# A nanobody at the helical face of a Campylobacterales monooxygenase

## The surface covered

The binder covers a mostly helical face of the target, together with a short stretch of loop. This surface mixes amide side chains and acids with a few exposed phenylalanines, so it offers both polar partners and greasy patches. The target is an antibiotic biosynthesis monooxygenase from Campylobacterales, possibly one domain of a longer protein. The binder is a nanobody, numbered sequentially along the chain shown.

Every structure and every verdict on binding below is computed; nothing has been measured.

Target sequence: MSIKVVLNLNVESSLKKEFLLFLDENLPNVRSFNGCKHIKVYFNEDSLTMAIDEFWENKEKHQQYIEFIKQNGLMQKLQSYLSKDLELSYFDILDI

Starting nanobody sequence: QVQLQESGGGLVQAGGSLRLSCVASGRIDDAYIMVWFRQAPGKERKFVAAIFQENIDYAESVKGRFTISRDNAKNTVHLQMNSLKPEDTAVYYCHSFNISTKQEYWGKGTQVTVSS

In the starting model, Ile33 of CDR1 lies against target residues Glu67, Phe68 and Gln71. From CDR2, Ala50 and Phe52 meet target Phe68, Asn55 uses its side chain to hydrogen-bond to the backbone of target Asn34, and Asp57 hydrogen-bonds to target Asn29 and Asn72. From CDR3, Phe97 and Ile99 rest on target Glu67. Framework Glu60 sits near target Glu25, a pairing of like charges. Each trial alters the reference, the best design so far, and its changes are kept only if the variant is predicted to be better.

## CDR2 and CDR3 across the helices

Trial 1. Predicted effect on affinity, D57Y/I99L: none expected. The reference stays as it is. In CDR2, Asp57 gives up its hydrogen bonds to target Asn29 and Asn72, while Tyr57 packs against target Phe68, Asn72 and Leu74. In CDR3, Leu99 keeps the contacts of Ile99 with target Gln64 and Glu67. The aromatic packing probably offsets the lost hydrogen bonds.

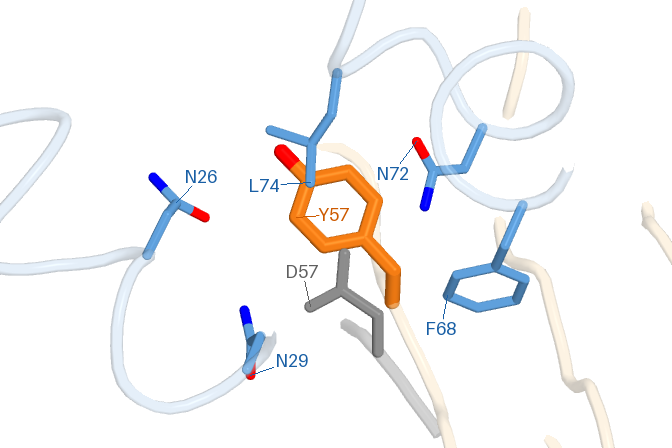
Close-up of D57Y, with the old side chain gray, the new one orange and target residues Asn26, Asn29, Phe68, Asn72 and Leu74 blue. Dashes in these pictures mark polar contacts in a single prediction; some don't hold up in repeat predictions, and the text doesn't count them.

Trial 2. A50V/F52Y/H95Y was evaluated in the model for its effect on binding to the target, and the predicted call is unfavorable. None of the three is kept. Val50 still meets target Phe68, but Tyr52 loses the contact Phe52 had with target Phe33, and the binder's unchanged Ile33 loses target Phe68. In CDR3, Tyr95 packs on target Gln71, which His95 only grazed. The extra bulk at position 50 may disturb its neighbors, though the changes came together.

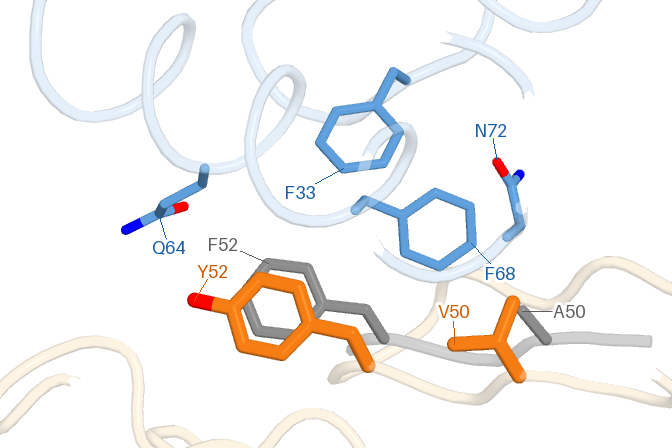
Close-up of F52Y and A50V, with target residues Phe33, Gln64, Phe68 and Asn72.

Trial 3. Bound to the target, the I51R/F52Y/F97I variant is predicted to associate less readily than the reference, which therefore stands. Tyr52 keeps all the packing of Phe52 and adds a hydrogen bond to target Gln64. Arg51, like Ile51 before it, makes only light contact with target Phe68. In CDR3, Ile97 holds target Gln71 but loses target Glu67. The smaller, non-aromatic side chain at 97 may account for part of the drop, but the trial cannot separate it from the other two changes.

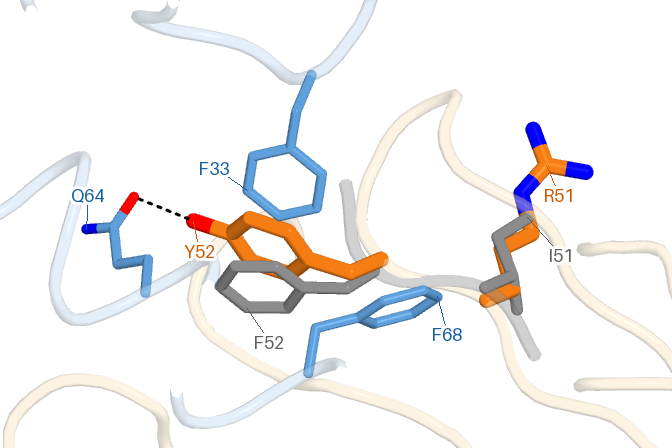
Close-up of F52Y and I51R, with target residues Phe33, Gln64 and Phe68.

## The tip of CDR2 and the ground around Phe68

Trial 4. Predicted effect on affinity, N55E/I56N/E104Y: strongly detrimental. The reference is unchanged. In the reference, Asn55 packs on target Phe33 and hydrogen-bonds to the backbone of target Asn34, while Ile56 and Glu104 lie at the fringe, near target Phe68 and Gln71. The variant's placement is too uncertain for its contacts to be read. Glu55 is longer than asparagine and carries a charge, so it may be a poor substitute at this tight spot.

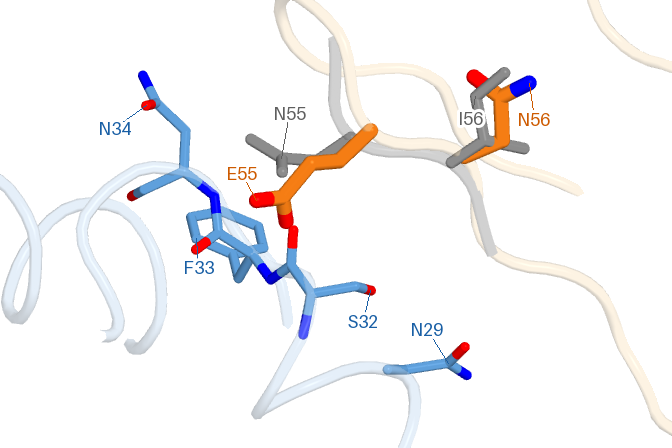
Close-up of N55E and I56N, the variant laid onto the earlier design's pose, with target residues Asn29, Ser32, Phe33 and Asn34.

Trial 5. I33V/I56P/F97Y was evaluated computationally for its effect on binding to the target, and the call is strongly unfavorable. The reference stays. Ile33 in CDR1 and Phe97 in CDR3 both rest on target Glu67 and Gln71, and Ile33 also reaches target Phe68. No dependable arrangement emerges for the variant. Proline restricts the backbone, which may unsettle CDR2, but the three changes cannot be told apart.

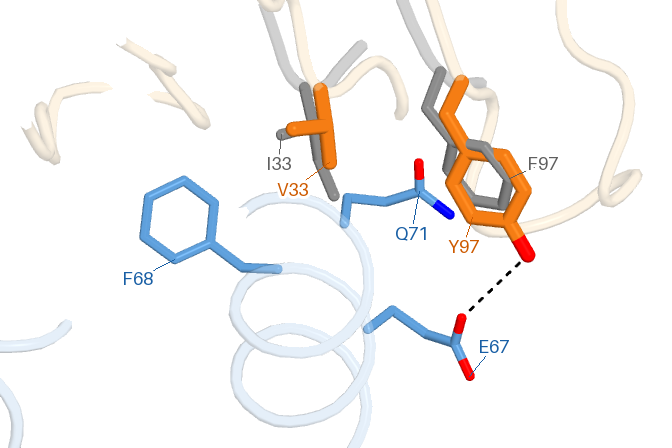
Close-up of I33V and F97Y, with target residues Glu67, Phe68 and Gln71.

Trial 6. The A50E/F52L variant is predicted to associate with the target far less readily than the reference, and neither change is kept. Both positions are in CDR2 and both face target Phe68; Phe52 also touches target Phe33 and Gln64. The model does not settle on a trustworthy pose. A likely reason is that Glu50 brings size and charge to a spot where a small, neutral alanine had met an aromatic ring.

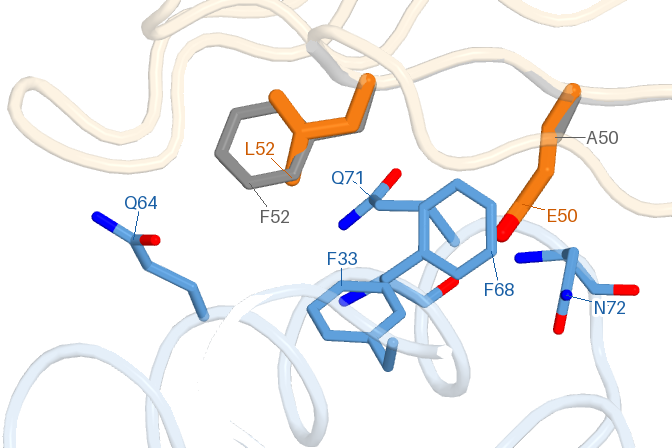
Close-up of A50E and F52L, the variant laid onto the earlier design's pose, with target residues Phe33, Gln64, Phe68, Gln71 and Asn72.

## CDR3 beside Glu67

Trial 7. Predicted effect on affinity, F52L/F97D/K102R: detrimental. The reference carries on unaltered. Leu52 keeps target Gln64 and Phe68 but loses target Phe33. Asp97 hydrogen-bonds to target Gln71, yet it places a negative charge near target Glu67, where Phe97 had packed. Arg102 forms a salt bridge with that same glutamate, which Lys102 only brushed. Repulsion between Asp97 and target Glu67 probably contributes to the loss.

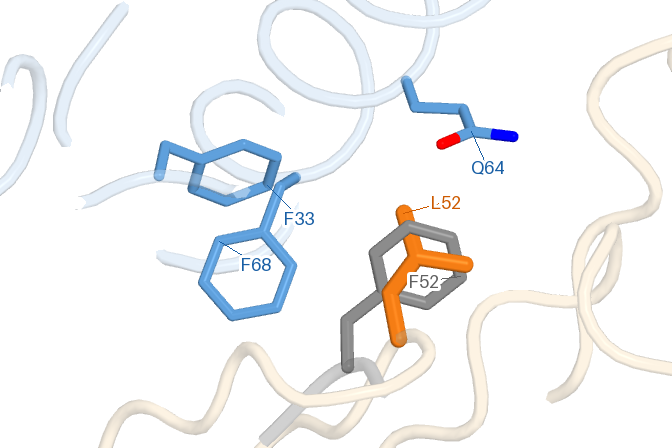
Close-up of F52L, with target residues Phe33, Gln64 and Phe68.

Trial 8. H95N/I99N was evaluated for its effect on binding to the target, and the predicted call is unfavorable. Both changes are dropped. Asn95 touches target Gln71 as lightly as His95 did, and Asn99 still lies on target Gln64 and Glu67. The listed contacts therefore hardly explain the result. One possibility is that polar asparagine gains less from packing than greasy isoleucine.

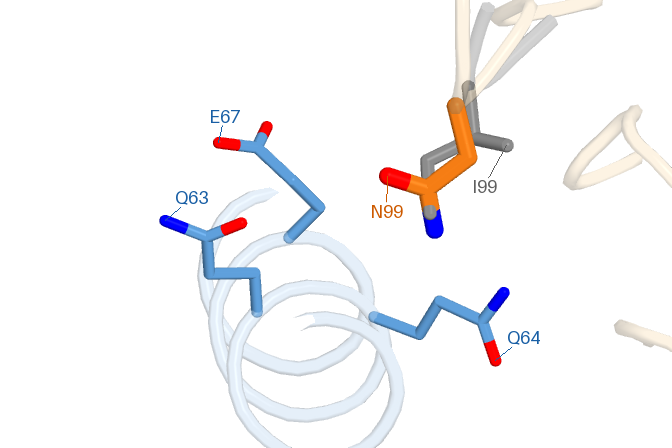
Close-up of I99N, with target residues Gln63, Gln64 and Glu67.

## CDR2 between Asn29 and Asn34

Trial 9. With the target bound, the Q53R/D57N variant is expected to associate less readily than the reference, which remains in place. Arg53 keeps a slight contact with target Gln64 but loses the one Gln53 had with target Asn34. Asn57 still packs on target Phe68, while both hydrogen bonds of Asp57, to target Asn29 and Asn72, disappear. Unlike Tyr57 in trial 1, the small Asn57 gains no packing in exchange, which may be why this variant fares worse.

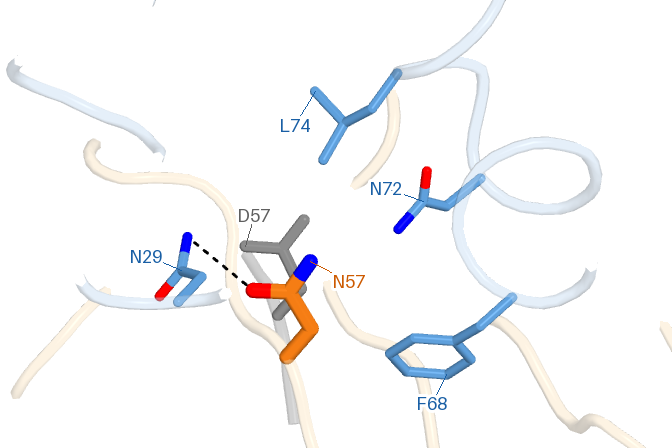
Close-up of D57N, with target residues Asn29, Phe68, Asn72 and Leu74.

Trial 10. Predicted effect on affinity, A50L/E54Y/F97H: strongly detrimental. The reference persists. Ala50 had lain against target Phe68, Glu54 had grazed target Asn34, and Phe97 had packed on target Glu67 and Gln71. What replaces these contacts cannot be said, because the variant's pose is unreliable. Leucine's added bulk at position 50 is a plausible cause, but not an isolated one.

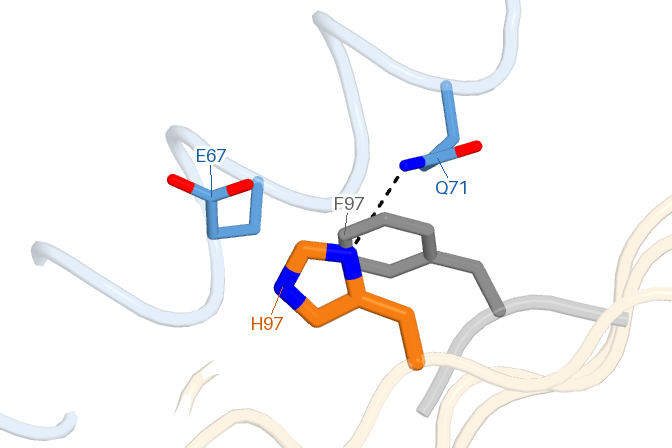
Close-up of F97H, with target residues Glu67 and Gln71.

Trial 11. E54Y/D57V was evaluated in silico for its effect on binding to the target, and the call is neutral. The reference is kept. Tyr54 packs on target Asn34 and its side chain hydrogen-bonds to that residue's backbone, where Glu54 made only slight contact. Val57 gives up the hydrogen bonds of Asp57 but packs on target Asn29, Phe68 and Leu74. The new packing may roughly balance the lost polar contacts.

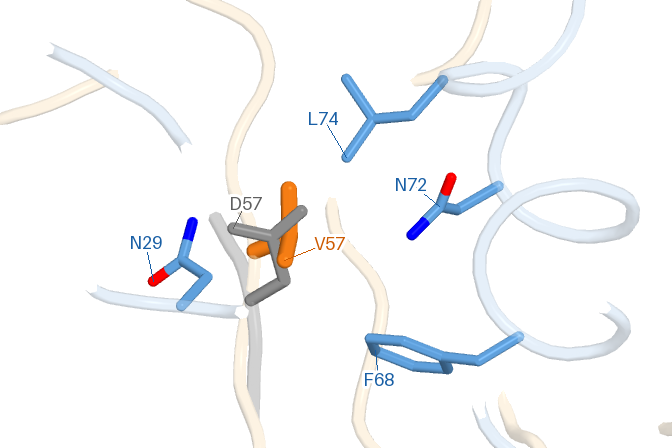
Close-up of D57V, with target residues Asn29, Phe68, Asn72 and Leu74.

## CDR3 over Gln71, and position 57

Trial 12. The H95F/F97I/K102G variant is predicted to associate with the target as readily as the reference, so nothing is carried forward. Phe95 packs on target Gln71, which His95 barely reached. Ile97 retains the contacts of Phe97 with target Glu67 and Gln71, and Gly102 gives up Lys102's faint touch on target Glu67. With the main contacts preserved, a neutral result is unsurprising.

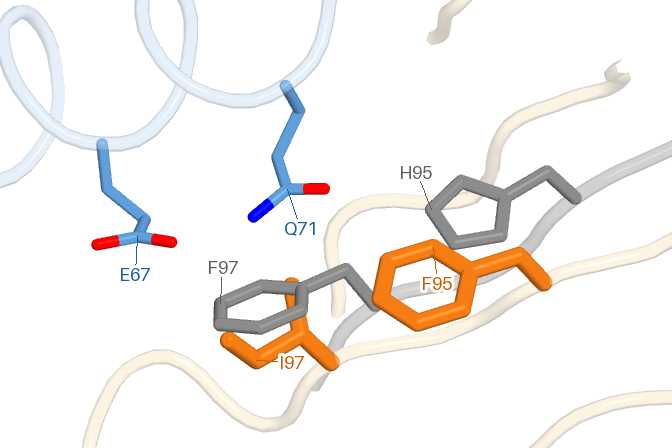
Close-up of F97I and H95F, with target residues Glu67 and Gln71.

Trial 13. Predicted effect on affinity, D57Q/F97Y: beneficial. Both changes enter the reference. Gln57 keeps the hydrogen bond to target Asn72 and the packing on target Phe68, and it exchanges the hydrogen bond to target Asn29 for packing. Tyr97 hydrogen-bonds to target Glu67 and still packs on target Gln71. The binder's Glu60 now also packs on target Glu25. Glutamine is longer than aspartate and uncharged, which may suit this amide-rich patch, though the pair was tested together.

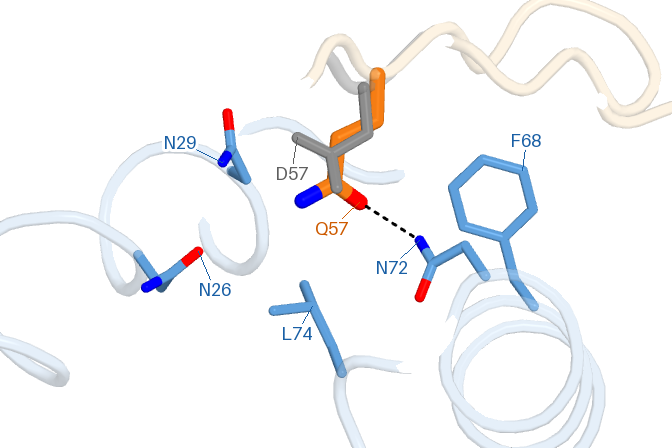
Close-up of D57Q, with target residues Asn26, Asn29, Phe68, Asn72 and Leu74.

## CDR1 behind the contact surface

Trial 14. A31S/Y32F/Y97F was evaluated for its effect on binding to the target, and the predicted call is favorable. All three changes enter the reference, returning position 97 to its starting phenylalanine. Phe97 loses Tyr97's hydrogen bond to target Glu67 but packs on that residue as well as on target Gln71. Positions 31 and 32 in CDR1 have no steady target contact before or after, so any contribution from them would have to be indirect. The contacts do not show which change matters.

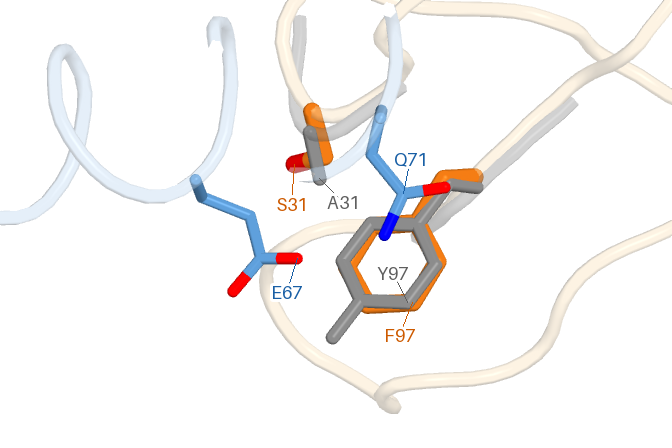
Close-up of Y97F and A31S, with target residues Glu67 and Gln71.

Trial 15. The F32Y/Q57D variant is predicted to associate with the target far less readily than the reference, which keeps Phe32 and Gln57. Both changes restore starting residues. Asp57 holds target Phe68 and the hydrogen bond to target Asn72 but loses target Asn29. Elsewhere in the binder, Val35 loses target Gln71 and Asn72, and Phe37 loses target Asn72, while Lys102 gains a salt bridge with target Glu67. The shorter, charged Asp57 probably contributes, but position 32 changed too.

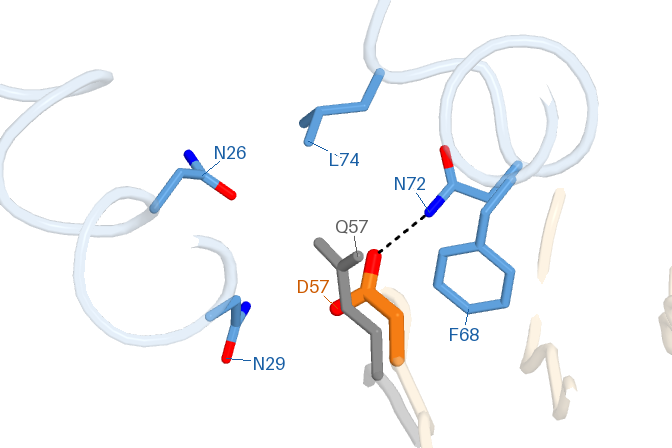
Close-up of Q57D, with target residues Asn26, Asn29, Phe68, Asn72 and Leu74.

## The CDR3 rim

Trial 16. Predicted effect on affinity, I51M/F97R/E104T: strongly detrimental. The reference holds. Arg97 forms a salt bridge with target Glu67 and still packs on target Gln71. Met51 and Thr104 touch target Phe68 and Gln71 as lightly as the residues they replace. Attraction between opposite charges apparently does not make up for the loss of the aromatic ring at 97, if that change is the cause.

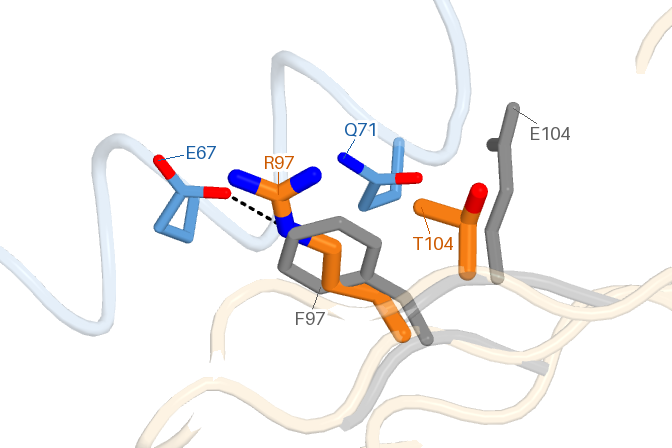
Close-up of F97R and E104T, with target residues Glu67 and Gln71.

Trial 17. E54D/K102R/E104S was evaluated by prediction for its effect on binding to the target, and the call is neutral. The reference is retained. The shorter Asp54 loses the packing and hydrogen bond that Glu54 makes with target Asn34, and Ser104 loses a slight contact with target Gln71. Arg102 gains a salt bridge with target Glu67. These gains and losses may cancel.

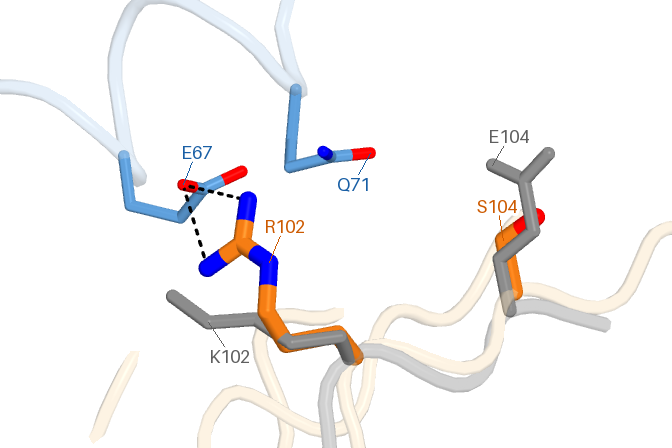
Close-up of K102R and E104S, with target residues Glu67 and Gln71.

## The resulting interface

The best design overall is the reference set in trial 14. It differs from the start by A31S, Y32F and D57Q, and is predicted to bind far better, with moderate confidence in its modelled interface.

Final nanobody sequence: QVQLQESGGGLVQAGGSLRLSCVASGRIDDSFIMVWFRQAPGKERKFVAAIFQENIQYAESVKGRFTISRDNAKNTVHLQMNSLKPEDTAVYYCHSFNISTKQEYWGKGTQVTVSS

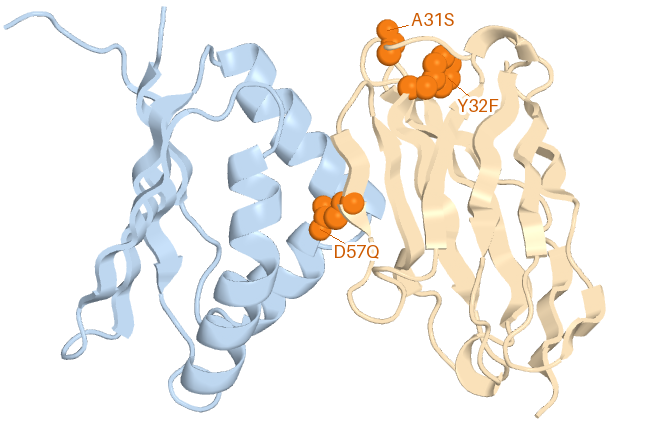
The whole final complex, with the target pale blue, the binder pale orange and the side chains that differ from the start shown as orange spheres.

## What this target wants from a binder

The predictions favor a greasy center with polar contacts around it. Against target Phe68, position 50 favors a small side chain: valine, leucine and glutamate all appear in variants predicted to be worse. Position 52 favors phenylalanine, since no variant with tyrosine or leucine there holds its rank. Ile33 spans target Glu67, Phe68 and Gln71, and its one replacement, valine, came in a failing combination.

Position 97, over target Glu67 and Gln71, favors an uncharged, greasy or aromatic side chain. Phenylalanine serves in the final design, tyrosine appears in one improved variant and isoleucine in one neutral one. Variants with aspartate, arginine or histidine there all rank lower, even when arginine gains a salt bridge. Position 99 likewise seems to accept leucine more readily than asparagine.

Position 57, facing target Asn29, Phe68 and Asn72, favors glutamine, which combines reach, a hydrogen bond and no charge. Tyrosine and valine look tolerable, while asparagine and a return to aspartate coincide with losses. Asn55 is best left to hold the backbone of target Asn34, as its only replacement, glutamate, accompanied a large loss.

At the rim, changes at 54 and 102 can be neutral, so an added salt bridge there promises little by itself. Phe32 makes no steady target contact, yet it belongs to the best design and may help indirectly. Most changes were tested in combination, so these preferences are guides to the next design rather than settled rules.